Mutation series on a minibinder against a Thermus transporter

The starting design is a 64-residue minibinder that sets a helix and a strand against the largely β-stranded surface of a transporter from Thermus.

Target sequence, possibly one domain of the protein: MRRWIGLLFLLALASAQVVREGWVRFSPGPNAAAYLTLENPGDLPLRLVGARTPVAERVELHETFMREVEGKKVMGMRPVPFLEVPPKGRVELKPGGYHFMLLGLKRPLKAGEEVELDLLFAGGKVLKVVLPVEAR

Starting design: MSEEAKKLLVELIEIMEQYGPGDPKIFEEMSKEVIEKLKKNGINVEIKKIKYGDNYYPYFIIDE

The binder's second strand pairs with a target strand through backbone hydrogen bonds, from Phe60 to target Met75 and from Ile62 to target Lys73. Its first helix rests Leu12, Ile13 and Met16 on target residues 75 to 77, while Glu17 hydrogen-bonds to target Tyr35, Thr64 and the Gly96 backbone. All structures and outcomes here reflect a computational prediction of the interface rather than a laboratory measurement.

1. Pro58→Tyr, in the second strand, leaves predicted affinity about level. Both residues only graze target Gly76 and Met77, so the aromatic ring apparently finds little to pack against. The starting design remains the working design.

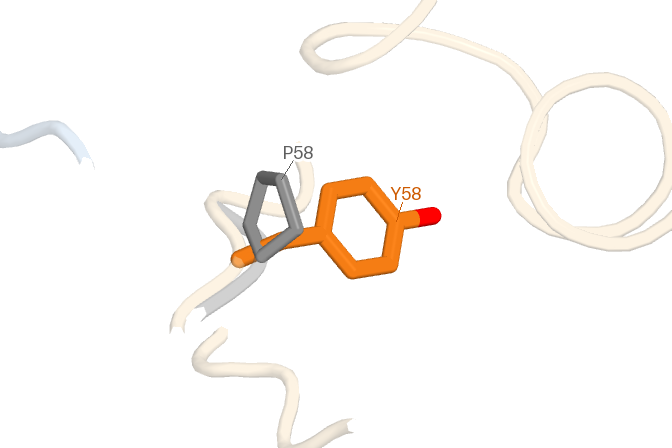
Pro58→Tyr, with the old side chain gray and the new one orange; target residues, blue in close-ups, are too distant to appear here. The close-ups each come from a single predicted structure, whose polar contacts are dashed; the description keeps to bonds found in a majority of the models.

2. Tyr52→Arg, in the first strand, makes no appreciable difference to the modelled interface. Tyrosine lies against target Pro79, whereas arginine only brushes target Met77, suggesting that the ring contact is dispensable. Tyr52 stays.

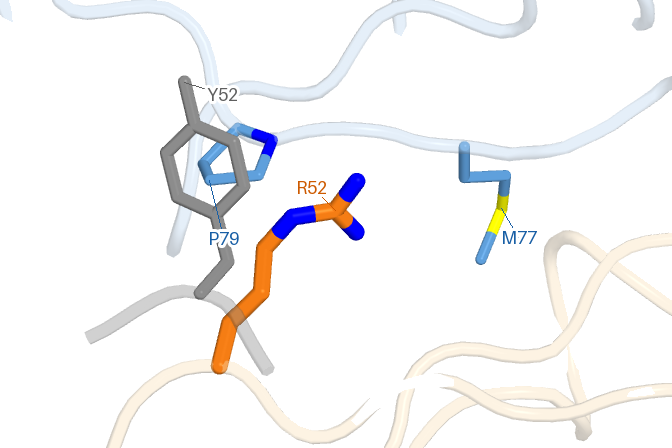
Tyr52→Arg beside target Met77 and Pro79.

3. With Pro21→Lys, in the loop after the first helix, predicted affinity rises. Lysine keeps the backbone hydrogen bond to target Asn31 and the packing against target Met101 and Leu103, and adds a salt bridge to target Glu60. That pairing plausibly outweighs losing contact with target Met77 and approaching the positive target Arg58. Lys21 enters the working design.

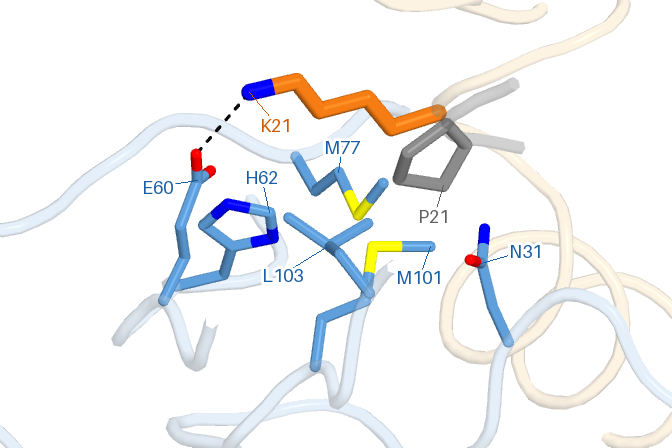
Pro21→Lys with target Asn31, Glu60, Met77, Met101 and Leu103.

4. Glu17→Lys/Phe60→Glu/Ile62→Val is expected to reduce affinity sharply and is dropped. Lys17 still bonds to target Tyr35, but not to Thr64 or Gly96. The new Glu60 forms a salt bridge with target Lys72, yet both mutated strand positions lose their backbone pairing and the binder shifts. The damage could come from the helix, the strand or both.

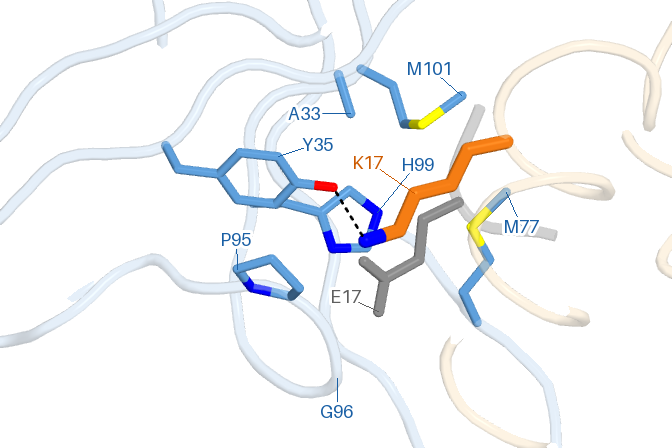
Glu17→Lys among target Tyr35, Met77, Gly96, His99 and Met101.

5. Ile13→Tyr, in the first helix, improves the modelled interface and is carried forward. Isoleucine touches only target Met75; tyrosine keeps that contact and hydrogen-bonds to target Thr64 and the Gly96 backbone. Its longer reach and hydroxyl probably help, although binder Glu17 also rearranges, trading its bond to target Thr64 for a salt bridge with target Arg25.

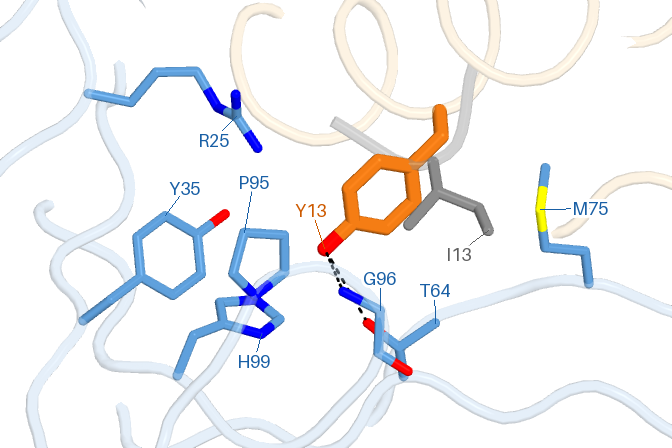
Ile13→Tyr with target Thr64, Met75 and Gly96.

6. Predicted affinity falls steeply with Glu17→Asp/Gln18→Glu/Ile62→Phe, which is not kept. Asp17 still engages target Arg25 and Tyr35, but Glu18 gives up the contacts glutamine made with target Ser27, Pro28 and Asn31. Phe62 preserves strand pairing while losing its packing against target Met75. No one mutation can be singled out.

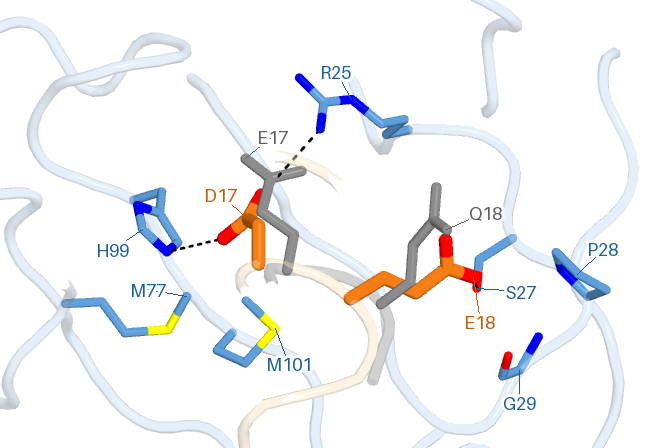
Glu17→Asp and Gln18→Glu near target Arg25, Ser27 and Pro28.

7. Leu9→Ile, in the first helix, is expected to leave affinity much as it is. The branched side chain sits more firmly against target Met75 than leucine does, without evident benefit, and Leu9 stays.

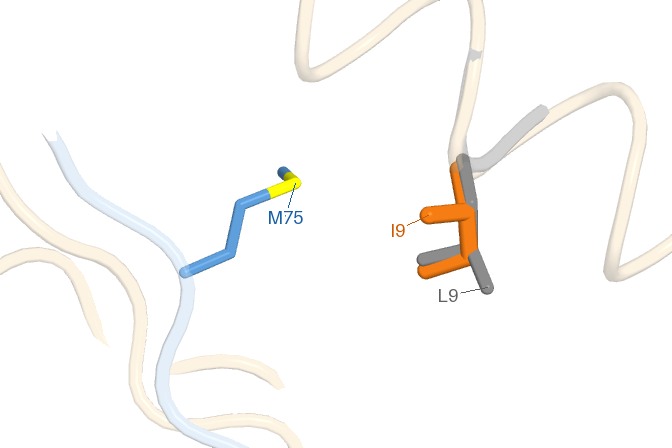
Leu9→Ile beside target Met75.

8. The modelled interface deteriorates badly with Tyr13→Leu/Glu17→Tyr/Tyr57→Lys. Leu13 cannot make tyrosine's hydrogen bonds, and the bulky Tyr17 leaves target Arg25 and Tyr35 for Asn31 and Met77. In the second strand, Lys57 pairs with target Glu60 but lacks the ring's contacts with target His62 and Pro79. Any of these losses may contribute, and the set is discarded.

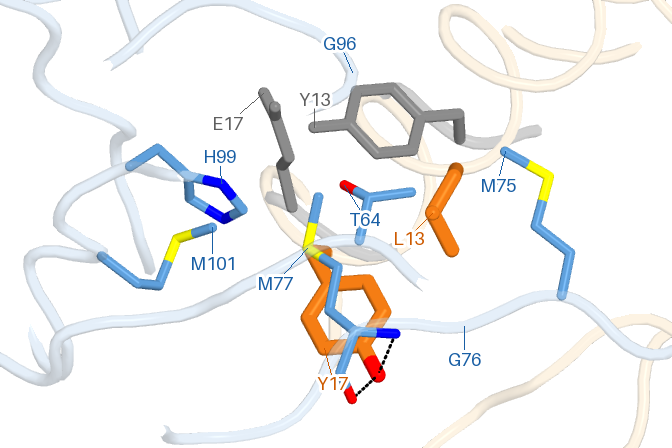
Tyr13→Leu and Glu17→Tyr with target Thr64, Met75, Met77 and Gly96.

9. Glu17→Asp/Gln18→Glu/Phe60→Ile brings a large fall in predicted affinity and is set aside. Ile60 retains the backbone bond and packing with target Met75. However, Asp17 loses target Tyr35, Glu18 only skims target Asn31, and binder Tyr13 loses its hydrogen bonds. The two mutations shared with step 6 are the likely cause, though they are not tested apart from a strand mutation.

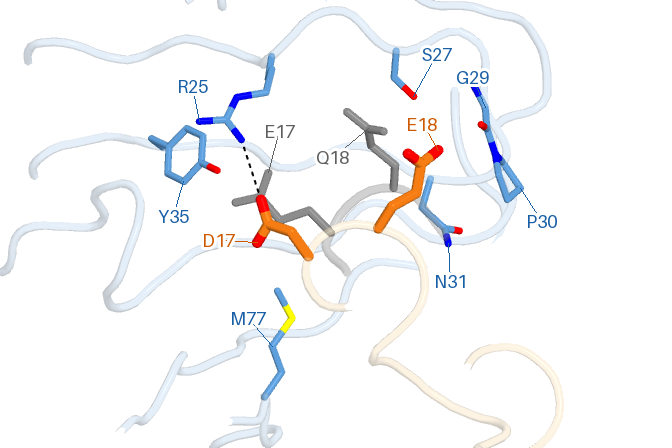
Glu17→Asp and Gln18→Glu with target Arg25, Ser27, Asn31 and Tyr35.

10. Tyr19→Asp, at the end of the first helix, is expected to reduce affinity greatly. Tyrosine covers Gly29 and Pro30 in a target loop, which the small, charged aspartate does not. Binder Gln18 and Lys21 also lose backbone bonds to target Asn31, so the ring may seat this whole segment. Tyr19 is retained.

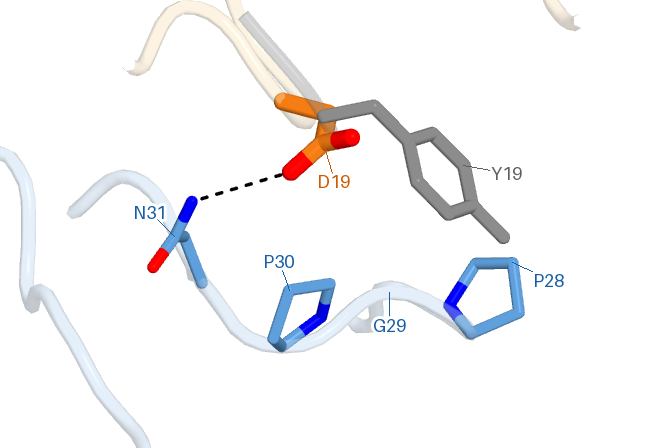
Tyr19→Asp beside target Pro28, Gly29, Pro30 and Asn31.

11. Predicted affinity holds steady with Glu64→Asp at the binder's C-terminus. The shorter acid loses the salt bridge to target Lys73, and binder Asp63 loses its own to target Lys72. These terminal charge pairs seem to add little. The working design keeps Glu64.

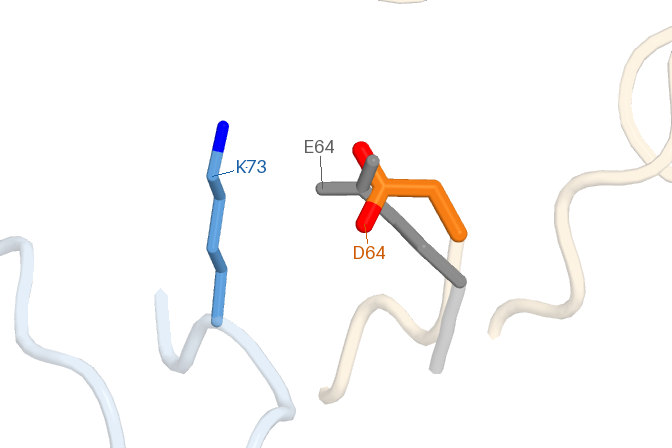
Glu64→Asp beside target Lys73.

12. Leu9→Met/Tyr13→Ile/Gln18→Leu is expected to enhance affinity, and all three join the working design. Leu18 lies against target Arg25, Ser27 and Ala32 while keeping a backbone bond to target Asn31. Met9 lightly touches target Met66 and Met75. Returning to Ile13 forfeits tyrosine's hydrogen bonds, but binder Glu17 regains target Thr64. Nonpolar packing by Leu18 is a plausible contributor, though this step does not isolate it.

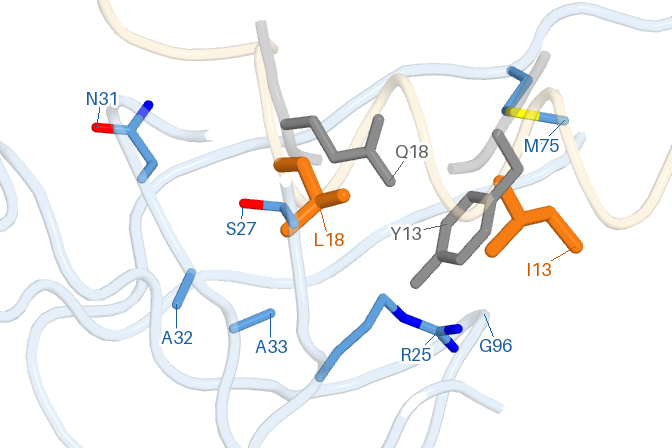
Gln18→Leu and Tyr13→Ile with target Arg25, Ser27, Ala32 and Met75.

13. With Leu18→Met/Tyr57→Phe/Phe60→Leu, the modelled interface deteriorates markedly. Met18 exchanges target Ser27 for Ala33, Phe57 lacks the hydroxyl that bonded to target His62, and Leu60 maintains strand pairing. Binder Leu12 and Met16 also lose packing along target residues 75 to 77. Several modest disturbances may add up, and none of the mutations is kept.

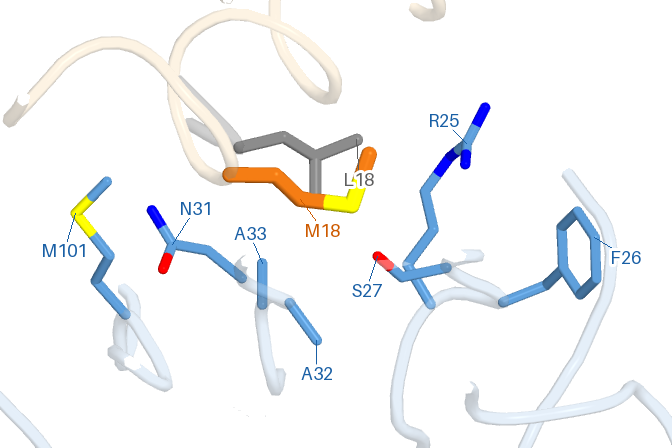
Leu18→Met among target Arg25, Ser27, Ala32 and Ala33.

14. Glu14→His/Glu17→Gln/Tyr19→Trp sends predicted affinity far lower and is rejected. His14 replaces a salt bridge to target Arg25 with a hydrogen bond. Gln17 bonds to target Tyr35, Thr64 and His99 but not Gly96, and Trp19 leaves target Pro30. Removing two negative charges from the helix, displacing the ring, or both could be responsible.

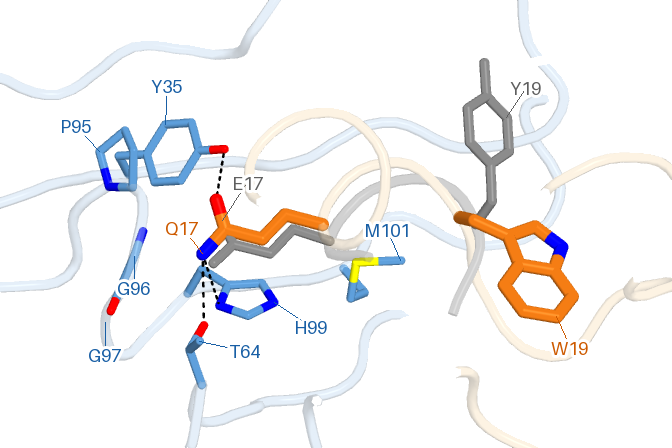
Glu17→Gln and Tyr19→Trp with target Tyr35, Thr64, Gly96 and His99.

15. Glu17→Ile alone is expected to reduce affinity severely. Isoleucine touches target His99 and Met101 but cannot accept hydrogen bonds from target Tyr35, Thr64 or the Gly96 backbone. Nonpolar contact appears a poor substitute for that network, so Glu17 stays.

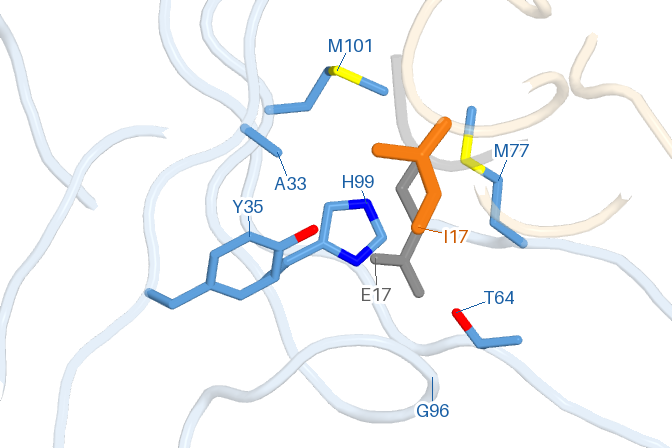
Glu17→Ile among target Tyr35, Thr64, His99 and Met101.

16. The modelled interface deteriorates greatly with Met9→Arg/Leu18→Gln/Ile26→Phe, which is not adopted. Arg9 puts a positive charge near target Lys73. Gln18 bonds to target Ser27 and the target Phe26 backbone but loses target Asn31. In the binder's second helix, the new phenylalanine meets target Pro30 as isoleucine did. Charge repulsion and the loss of leucine are both possible causes.

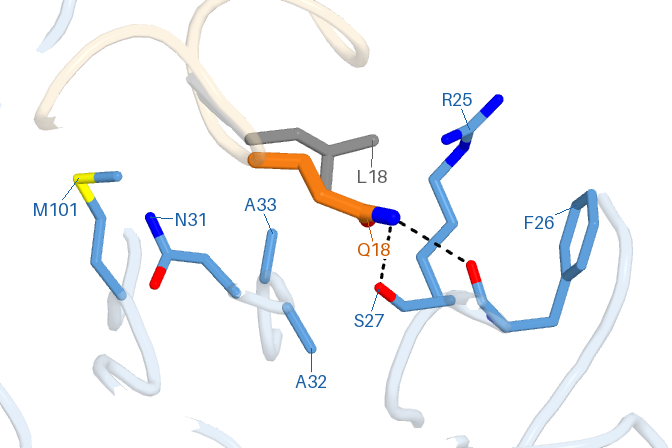
Leu18→Gln with target Arg25, Phe26, Ser27 and Asn31.

17. Predicted affinity falls heavily with Glu17→Leu, and the working design is unchanged. Like isoleucine, leucine reaches target His99 and Met101 while giving up glutamate's hydrogen bonds. The matching outcomes point to lost polarity more than to side-chain branching.

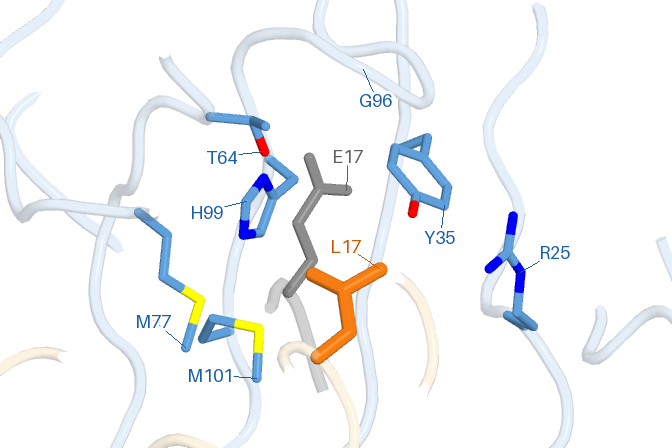
Glu17→Leu with target Tyr35, Thr64, Gly96, His99 and Met101.

18. Met9→Ile/Glu33→Lys/Ile61→Val leaves predicted affinity essentially unchanged and is not carried forward. Ile9 skims target Met66 and Met75 as methionine did, position 33 in the second helix makes no lasting contact with either charge, and Val61 still rests on target Lys72.

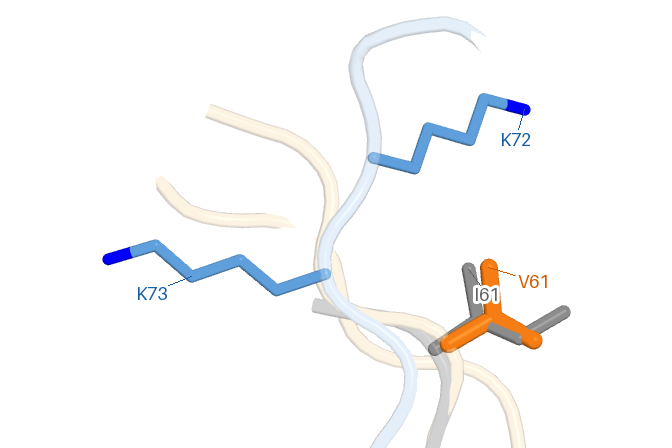
Ile61→Val beside target Lys72 and Lys73.

The best design overall is the working design from step 12. It differs from the start by Leu9→Met/Gln18→Leu/Pro21→Lys, with much higher predicted affinity and a confidently modelled interface.

Final design: MSEEAKKLMVELIEIMELYGKGDPKIFEEMSKEVIEKLKKNGINVEIKKIKYGDNYYPYFIIDE

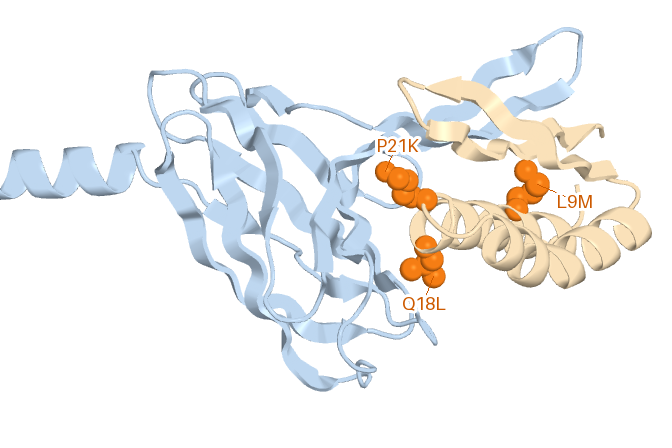
The final complex, with the target pale blue, the binder pale orange and the side chains that differ from the start as orange spheres.

Against this target, the predictions favor a helix that combines precise polar contacts with surrounding packing. Binder position 17 is best served by glutamate, reaching target Tyr35, Thr64 and Gly96; position 19 by tyrosine against target Pro30; and position 21 by lysine paired with target Glu60. Leu18, Glu14 and Tyr57 are also favored, though only on the evidence of combined mutations. Position 13 packs against target Met75 as either isoleucine or tyrosine, with tyrosine preferred alongside Gln18. The favored designs all retain backbone pairing from binder positions 60 and 62 to target Met75 and Lys73.

The predictions disfavor aliphatic residues at binder position 17, aspartate at 19 and, less certainly, Asp17 together with Glu18 or a positive charge at 9. They are largely indifferent to the substitutions tried at 33, 52, 58, 61 and 64, and to the nonpolar exchanges at 9.